# Swapping antibody residues against a DUF1330 protein

The target is a DUF1330 domain-containing protein from Campylobacterales.

Target sequence: MEKYTVVIEGTFNDNKMQSEEFAQYSKRSNANGEAHGGIVKNKFMIEGNLTQSNTPHFVILIEFPSKDAAKKAFSSEEYLSIIYLRDIIFKDVKILLPK

Starting antibody Fv, numbered sequentially along each chain: VH: EVKLVESGGGLVQPGGSLKLSCAASGITVSSNWMSWVRQTPEKRLEWVAYIVPDSDISYYPDTVKGRFTISRDNAKNSLYLQMSSLRSEDTAMYYCARRLYPTKYNFYMDVWGAGTTVTVSS VL: DIQMTQSPSSLSASLGGKVTITCKASQDISNVLAWYQHKPGKGPRLLIQYANKLQPDIPSRFTGSGSGRDYSFSISNLEPEDIAIYYCLQRFNGLTFGGGTQLEIK

Backbone model:
């Protein structure tokens, strides 16, 4: 099975980076990701954007054992149950499936 | 108009098998989060399966895991629930439903069928 | 898993009256709770989500309240079409319905 990397980018809502909601989301999403074999390979806090367009606050690369494992990690009942936290914390978030 | 119509219910003996069907119109089954929910004779509602859009990925609670299989046929725009090793506690009205992808604004099942009855009895 | 204890299991009230149904969660569910109406021969209908947010096309005589573990749902000015089974649903962690409440109009 070929390993598969998911690209996550997002922007925080005002004052949400140190919020209780983010702490809870981080704890539960990390546990769920690990249960599906996910490993954070890179985490970038974004300083700027050379094109002056929309700039995410962060980009995270998570490697999974397979594309199916990645899809399961983001469709499990455990993950679906924390999406309300995700929406409170982030102004924008994309979970991208590379080719 | 969105419409979900279940069929295939009936009387079956313990240990038996049954396949339920749900014909959809007004939505595309393959591109929606689809689910089966049951109502027991005691009137309890229990989720029993859901399937992820554009995939074969499916989920089940422990009460039915290993005995029930949700699937779909994109050409017929239909959802299925294959039930095996049926027990008396599986007796219920079974509903086909669409799950909305959860957001901070919604987290519910918004479209339901009228149901089909399964009775598991000796 | 989160258990939802819904009370009462049945109740009877007069036309024009008011009833209240409660759901208690086994842990804090942070208002991630919905209320459904179920009539025979039809699928359940969503009335309220996030404890107190009324759905479009649902009359304002339906209300929801509560927080933490304790939630309430009320119907005022009862009408004959309100005869149904009512359910709460939590989605804070997993997905669990309450046991249901049969409403009768006398």
């Amino acid at each position: 099975m070929e390993k598969y990397t998911v690209v996550i980018e997002g922007t925080f809502n005002d004052n949400k980076m140190q919020s209780e909601e983010f702490a809870q989301y981080s704890k539960r999403s990390n546990a769920n990701g690990e249960a599906h074999g996910g490993i954070v390979k890179n985490k970038f806090m974004i300083e700027g954007n050379l094109t002056q367009s929309n700039t995410p606050h962060f980009v995270i690369l998570i490697e999974f054992p397979s594309k199916d494992a990645a899809k399961k990690a983001f469709s499990s009942e455990e993950y679906l149950s924390i999406i309300y936290l995700r929406d409170i914390i982030f102004k924008d978030v994309k979970i991208l499936l590379p080719k | 108009e969105v419409k979900l119509v279940e069929s295939g219910g009936g009387l079956v003996q313990p240990g038996g098998s049954l396949k339920l069907s749900c014909a959809a119109s007004g939505i595309t089954v393959s591109s929606n989060w689809m689910s089966w929910v049951r109502q027991t004779p005691e009137k309890r509602l229990e989720w029993v399966a859901y399937i992820v859009p554009d995939s074969d990925i499916s989920y089940y609670p422990d009460t039915v895991k290993g005995r029930f299989t949700i699937s779909r046929d994109n050409a017929k725009n239909s959802l299925y629930l294959q039930m095996s090793s049926l027990r008396s506690e599986d007796t219920a009205m079974y509903y086909c439903a669409r799950r909305l992808y959860p957001t901070k604004y919604n987290f519910y099942m918004d479209v339901w069928g009228a149901g089909t009855t399964v009775t598991v009895s000796s | 898993d989160i258990q939802m204890t819904q009370s009462p299991s049945s109740l009877s009230a007069s036309l024009g009256g008011k009833v209240t149904i409660t759901c208690k969660a086994s842990q804090d569910i942070s208002n991630v709770l919905a209320w459904y109406q179920h009539k025979p021969g039809k699928g359940p209908r969503l009335l309220i989500q996030y404890a107190n947010k009324l759905q479009p096309d649902i009359p304002s005589r339906f209300t929801g309240s509560g927080s933490g573990r304790d939630y309430s749902f009320s119907i005022s000015n009862l009408e004959p079409e309100d005869i149904a089974i009512y359910y709460c649903l939590q989605r804070f962690n997993g997905l669990t319905f309450g046991g249901g409440t049969q409403l009768e109009i006398k």

All structures and outcomes here are computed predictions, not measurements.

## Variant 1

With heavy-chain W33Y (CDR-H1), Y50Q and V52K (both CDR-H2), the variant ranks lower than the starting design. The original residues together cover target Ser75 and Leu80, and Tyr50 hydrogen-bonds to the backbone of target Ser75 and Glu77. Glutamine and lysine may cover this patch poorly, but the variant's pose is too uncertain to tell.

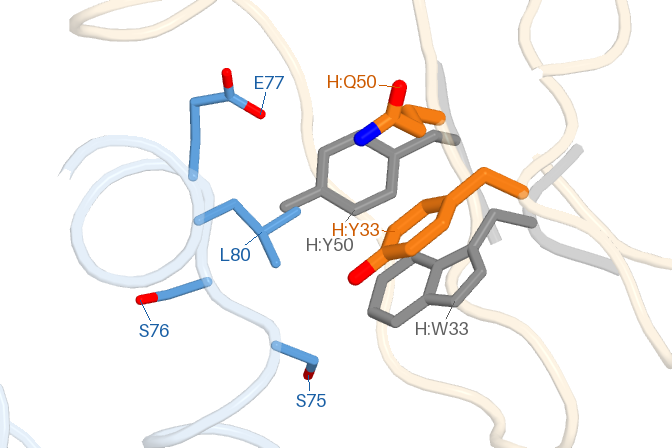
Heavy-chain Y50Q and W33Y laid onto the earlier pose near target Ser75, Glu77 and Leu80, with old side chains gray, new ones orange and target residues blue. Only one of the repeated predictions is pictured each time, with dashes for its possible hydrogen bonds; the text follows the consensus of the predictions, so the two can differ.

## Variant 2

Heavy-chain V52L and Y59D, with light-chain N93Y in CDR-L3, score below the start. In CDR-H2, Val52 rests against target Ser75, while Tyr59 hydrogen-bonds to Ser75 and the backbone of Lys72 and Ser76. Asn93 only grazes the target. Aspartate probably lacks tyrosine's reach, though no reliable pose emerges.

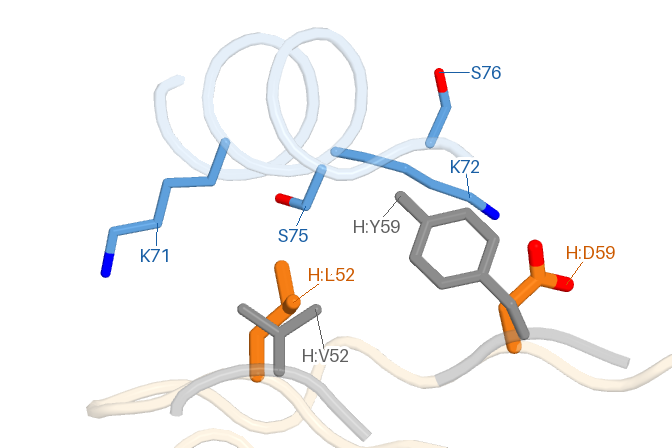
Heavy-chain Y59D and V52L beside target Lys72, Ser75 and Ser76.

## Variant 3

Combining heavy-chain I57R (CDR-H2) and Y101V (CDR-H3) gives a lower rank. Ile57 lies against target Lys71 and Lys72, and Tyr101 covers target Ile83 and hydrogen-bonds to Arg86. The new contacts are unresolved, but arginine brings positive charge toward lysines, and valine cannot supply that hydrogen bond.

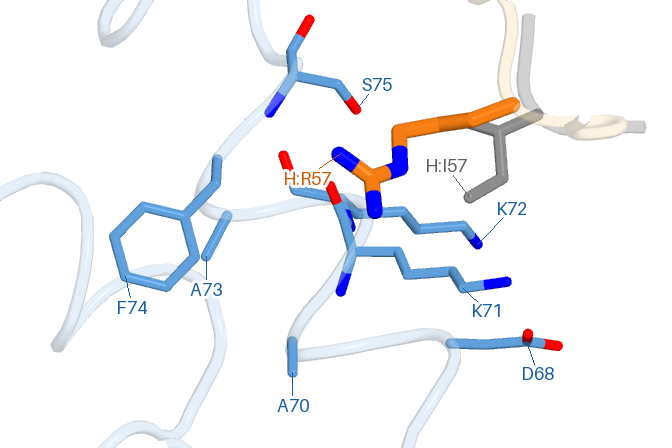
Heavy-chain I57R laid onto the earlier pose near target Lys71 and Lys72.

## Variant 4

Heavy-chain R99N (CDR-H3) with light-chain R91L and F92I (CDR-L3) is predicted to bind worse than the start. Both arginines form salt bridges with target Glu77, and Phe92 leans on target Tyr84. Leaving Glu77 without either charged partner may be costly, although the model cannot place this variant reliably.

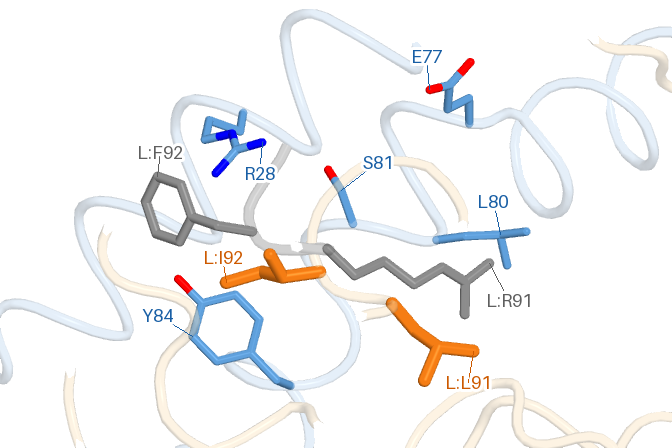
Light-chain F92I and R91L near target Arg28, Glu77 and Tyr84.

## Variant 5

Next come heavy-chain F107E and light-chain Q55A and R91M, which together rank lower. Only Arg91 has a steady target contact beforehand, its salt bridge to Glu77. Methionine cannot keep that, but the other swaps could disturb the antibody's own loops, and the uncertain pose leaves the cause open.

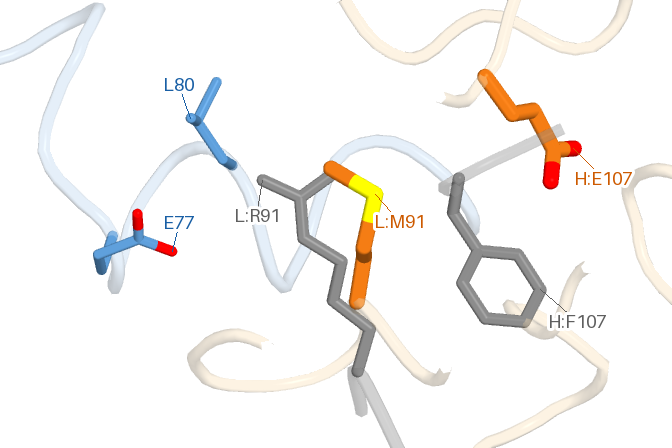
Light-chain R91M and heavy-chain F107E, shown with target Glu77 and Leu80.

## Variant 6

The pairing of heavy-chain Y59E and light-chain F92K scores below the start, which remains the best design so far. Both aromatic rings, against target Ser75/Ser76 and Tyr84 respectively, give way to flexible, charged side chains. No dependable pose results. As in variant 2, an acid may be a poor substitute for Tyr59.

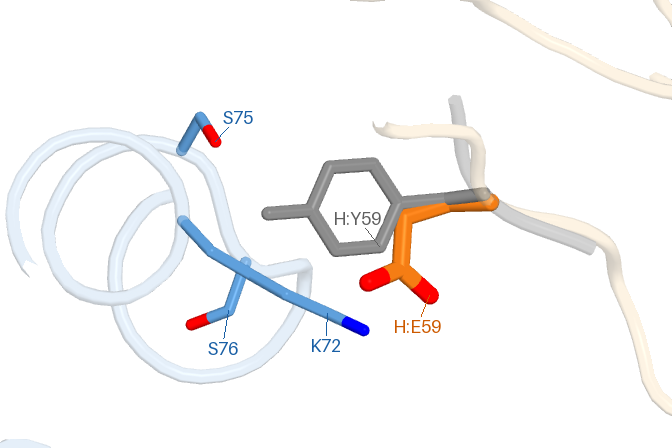
Heavy-chain Y59E beside target Lys72, Ser75 and Ser76.

## Variant 7

Heavy-chain T103S (CDR-H3) with light-chain N93R ranks higher and becomes the best design so far. Position 103 only skims the target, before and after. Asn93 merely brushes target Glu78, whereas Arg93 packs against it and forms a salt bridge. That pairing plausibly outweighs repulsion from nearby target Arg28, though neither swap is tested alone.

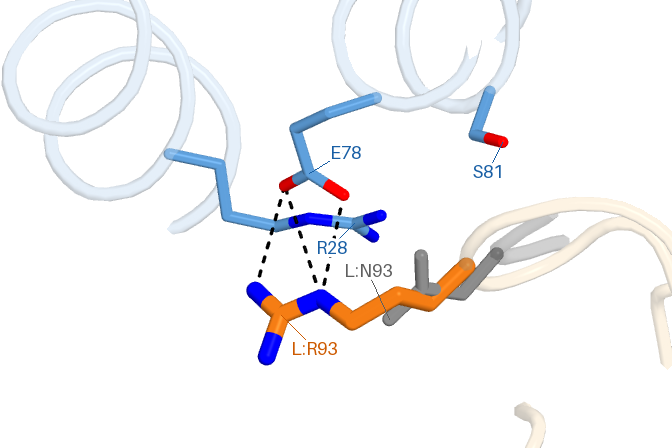
Light-chain N93R among target Arg28, Glu78 and Ser81.

## Variant 8

Light-chain R91M and R93K score far below variant 7. The replaced arginines pair with target Glu77 and Glu78. Methionine is uncharged, and lysine keeps the charge without arginine's broad hydrogen-bonding group. Both pairings may suffer, but the pose is unreliable.

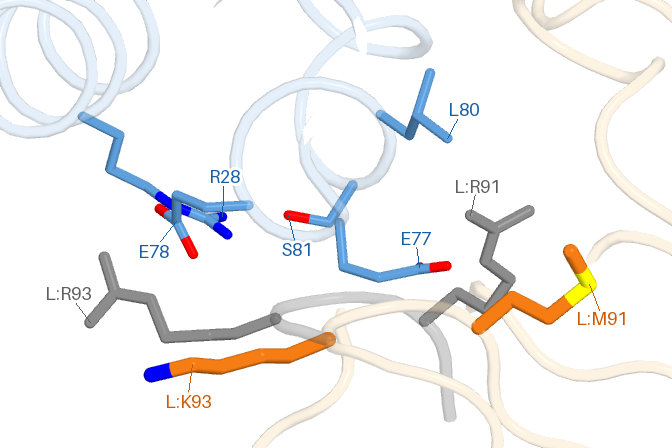
Light-chain R93K and R91M near target Arg28, Glu77 and Glu78.

## Variant 9

With heavy-chain Y101F and light-chain V32R (CDR-L1), the design ranks lower than variant 7. Phe101 still covers target Ile83 but, lacking a hydroxyl, loses the hydrogen bond to Arg86. Arg32 rests on target Tyr84 as valine does. The missing bond is the likelier explanation, though the added charge could also matter.

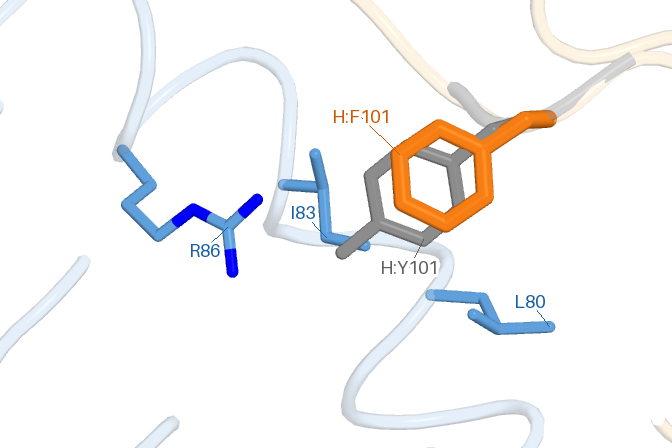
Heavy-chain Y101F beside target Leu80, Ile83 and Arg86.

## Variant 10

Predicted binding is much worse with heavy-chain Y50S and Y101W. Each tyrosine combines packing, on target Leu80 or Ile83, with hydrogen bonding. Serine is probably too short to do both, and tryptophan is bulkier and lacks the hydroxyl. The model settles on no trustworthy pose.

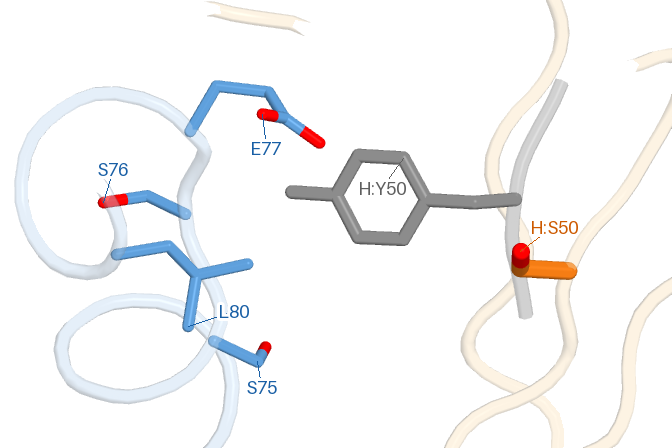
Heavy-chain Y50S near target Ser75, Glu77 and Leu80.

## Variant 11

Heavy-chain W33N and K104S, together with light-chain L95I, rank far lower. Trp33 covers target Ser75 and Leu80, Lys104 in CDR-H3 lies along target Asp87 and Ile88, and Leu95 in CDR-L3 hardly reaches Glu77. The shorter polar replacements at 33 and 104 probably sacrifice packing, though their placement is uncertain.

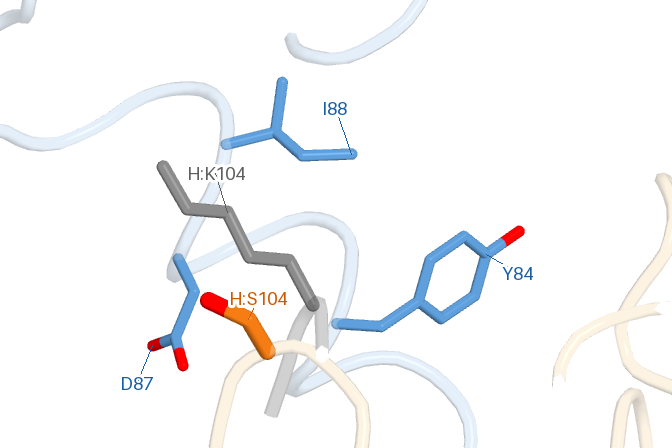
Heavy-chain K104S laid onto the earlier pose near target Tyr84, Asp87 and Ile88.

## Variant 12

A variant carrying heavy-chain Y50Q and K104G scores far below variant 7, still the best design so far. Glutamine removes the ring over target Leu80, and glycine leaves no side chain to meet target Asp87 and Ile88. Lost packing is again a reasonable guess, with no reliable pose to check.

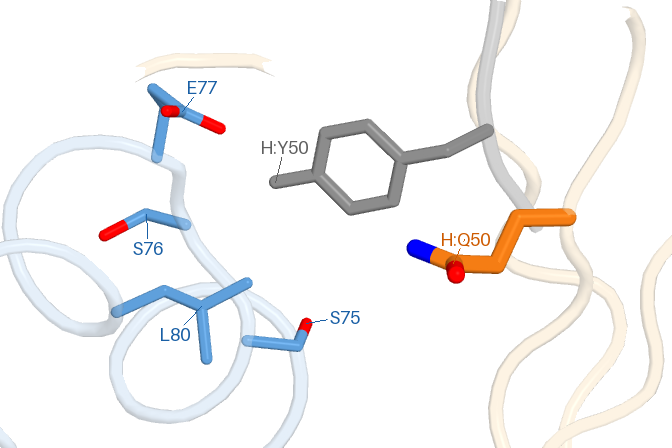
Heavy-chain Y50Q near target Ser75, Glu77 and Leu80.

## Variant 13

Heavy-chain W33Y with light-chain R91F ranks far higher, and both swaps are carried forward. Tyr33 keeps tryptophan's contact with target Leu80 but not Ser75. Phe91 trades the Glu77 salt bridge for packing on target Leu80 and Ser81.

That salt bridge is evidently dispensable here, perhaps because heavy-chain Arg99 remains available to Glu77. A rigid ring may fit where leucine and methionine do not, but all these swaps come with others. W33Y also appears in variant 1, a reminder that a combination's outcome does not describe each member.

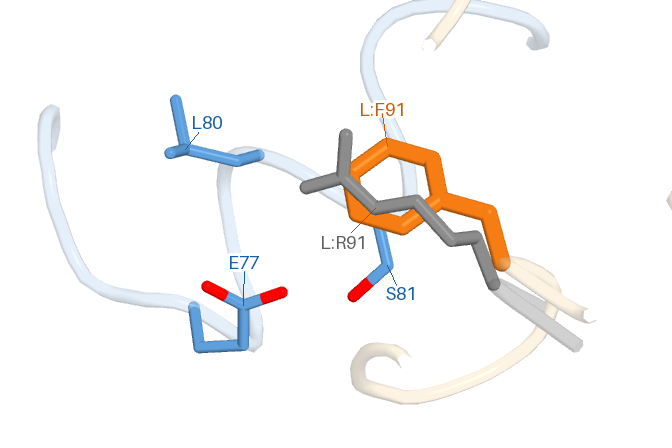
Light-chain R91F beside target Glu77, Leu80 and Ser81.

## Variant 14

Adding heavy-chain Y108G (CDR-H3) and light-chain Y50R and K53R (CDR-L2) scores far above variant 13, giving a new best design so far. Arg50 lies against target Tyr84, as the tyrosine does, and may offer a cation–π interaction. Positions 108 and 53 have no steady target contact before or after. Elsewhere, light-chain Phe91 gains packing on target Glu77, and light-chain Arg93 on target Arg28. The loops may seat better, but no single swap can be credited.

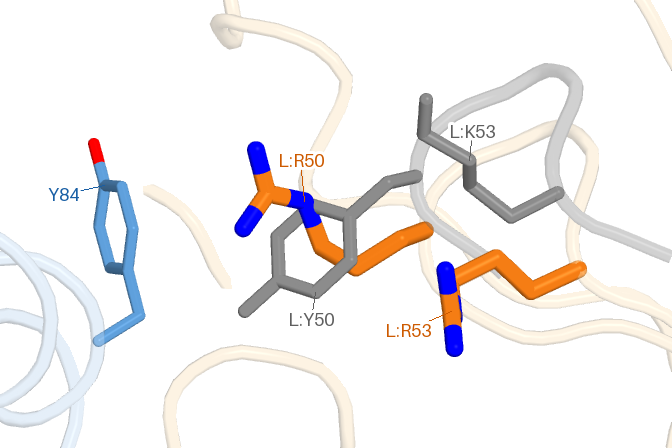
Light-chain Y50R and K53R, shown with target Tyr84.

## Variant 15

Heavy-chain S103A and light-chain S30G (CDR-L1) rank far lower than variant 14. Both positions only graze the target, around Ile83, Tyr84 and Asp87, before and after. Heavy-chain Lys104 loses target Ile88, while heavy-chain Tyr101 gains Leu80. These small shifts do not explain so large a drop.

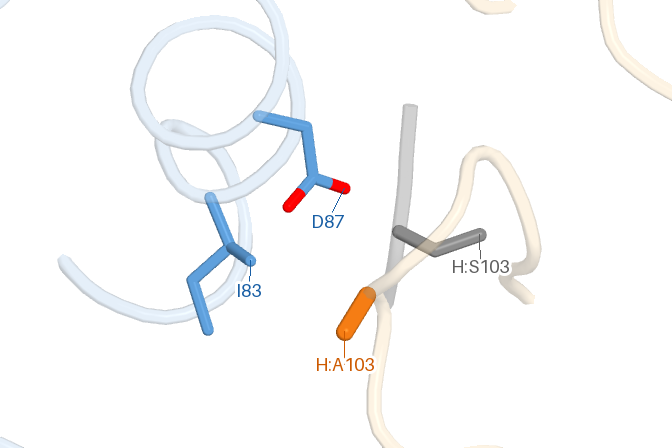
Heavy-chain S103A near target Ile83 and Asp87.

## Variant 16

The design with heavy-chain Y50G and light-chain S30L is predicted to bind far worse. Gly50 loses tyrosine's packing on target Leu80 and its bonds to the Ser75 and Glu77 backbone, while Leu30 makes only glancing contacts. Heavy-chain Tyr59 also loses its bond to Ser75, and light-chain Phe91 its packing on Glu77. New hydrogen bonds from heavy-chain Tyr33 and light-chain Gly94 apparently cannot compensate.

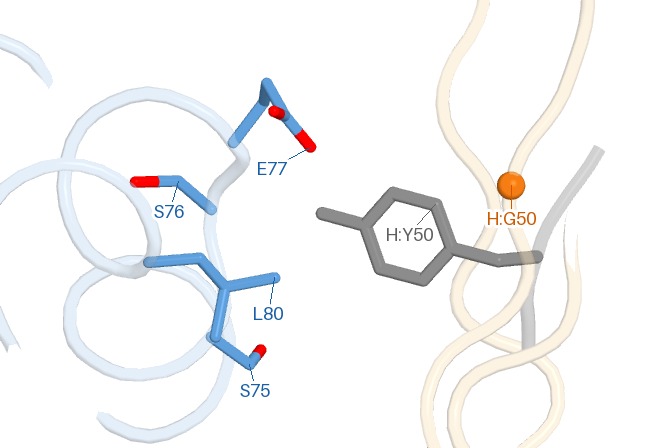
Heavy-chain Y50G near target Ser75, Glu77 and Leu80.

## Variant 17

Together, heavy-chain I57R and K104F score far below variant 14. Arg57 keeps isoleucine's packing and adds a hydrogen bond to target Ser75, but sits close to positively charged Lys71. Heavy-chain Tyr59 loses its bond to the target Ser76 backbone. Phe104 preserves the contacts with target Asp87 and Ile88 but removes a positive charge near that aspartate. Either change in charge could be responsible.

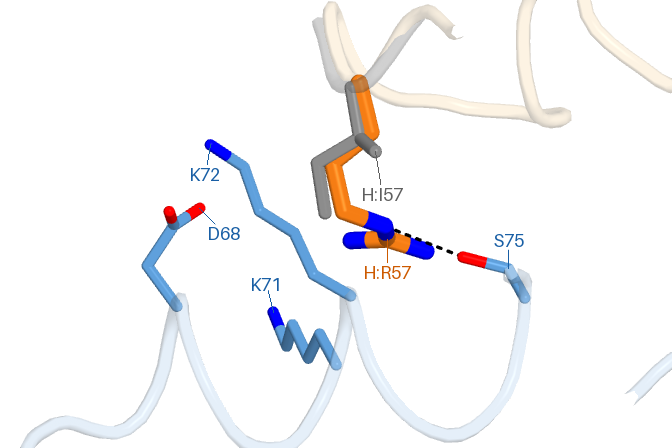
Heavy-chain I57R near target Asp68, Lys71, Lys72 and Ser75.

## Variant 18

Heavy-chain Y101G with light-chain L95M ranks far lower. Gly101 gives up both the packing on target Ile83 and the hydrogen bond to Arg86. Leu95's backbone bond to target Glu77 fades to a light touch with methionine. Both losses probably contribute.

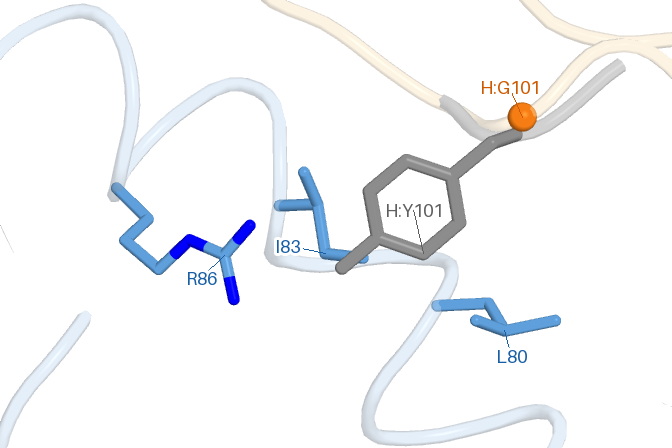
Heavy-chain Y101G near target Leu80, Ile83 and Arg86.

## The resulting design

Variant 14 is the best overall, ranking far higher than the start, with a confidently predicted interface. It carries heavy-chain W33Y, T103S and Y108G, and light-chain Y50R, K53R, R91F and N93R.

Final sequence: VH: EVKLVESGGGLVQPGGSLKLSCAASGITVSSNYMSWVRQTPEKRLEWVAYIVPDSDISYYPDTVKGRFTISRDNAKNSLYLQMSSLRSEDTAMYYCARRLYPSKYNFGMDVWGAGTTVTVSS VL: DIQMTQSPSSLSASLGGKVTITCKASQDISNVLAWYQHKPGKGPRLLIQRANRLQPDIPSRFTGSGSGRDYSFSISNLEPEDIAIYYCLQFFRGLTFGGGTQLEIK

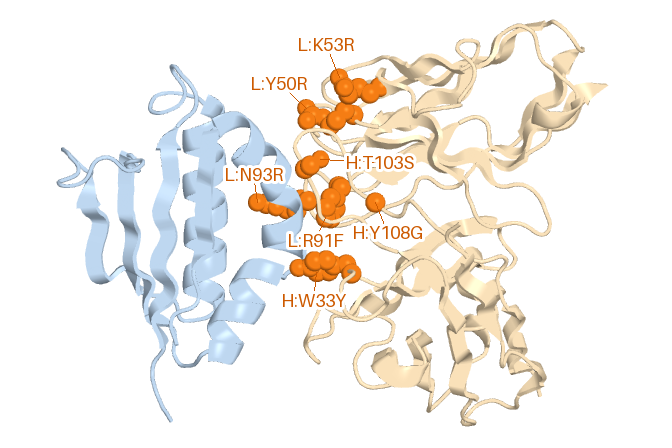
The whole final complex, with the target pale blue, the binder pale orange and side chains that differ from the start as orange spheres.

## What this target wants

The predictions favor aromatic cover over the target's helical surface around Leu80, supplied by heavy-chain Tyr33 and Tyr50 and light-chain Phe91, with heavy-chain Pro102 alongside. They favor tyrosine at heavy-chain 50, 59 and 101, where a ring packs and a hydroxyl can bond to the target's Lys72–Glu77 stretch or Arg86. Every variant replacing one of these three ranks lower, though always with other swaps present.

Charge appears to help when matched locally: heavy-chain Arg99 with target Glu77, light-chain Arg93 with Glu78, and perhaps heavy-chain Lys104 near Asp87 and Ile88. Light-chain Val32 and Arg50 cover target Tyr84, while nonpolar heavy-chain Val52 and Ile57 suit Ser75 and the Lys71/Lys72 pair.

The predictions argue against shrinking the three hydrogen-bonding tyrosines, putting an acid at heavy-chain 59, adding positive charge beside target Lys71, or removing both partners of Glu77. They also counsel caution at the rim, where even small swaps can accompany a large fall in rank.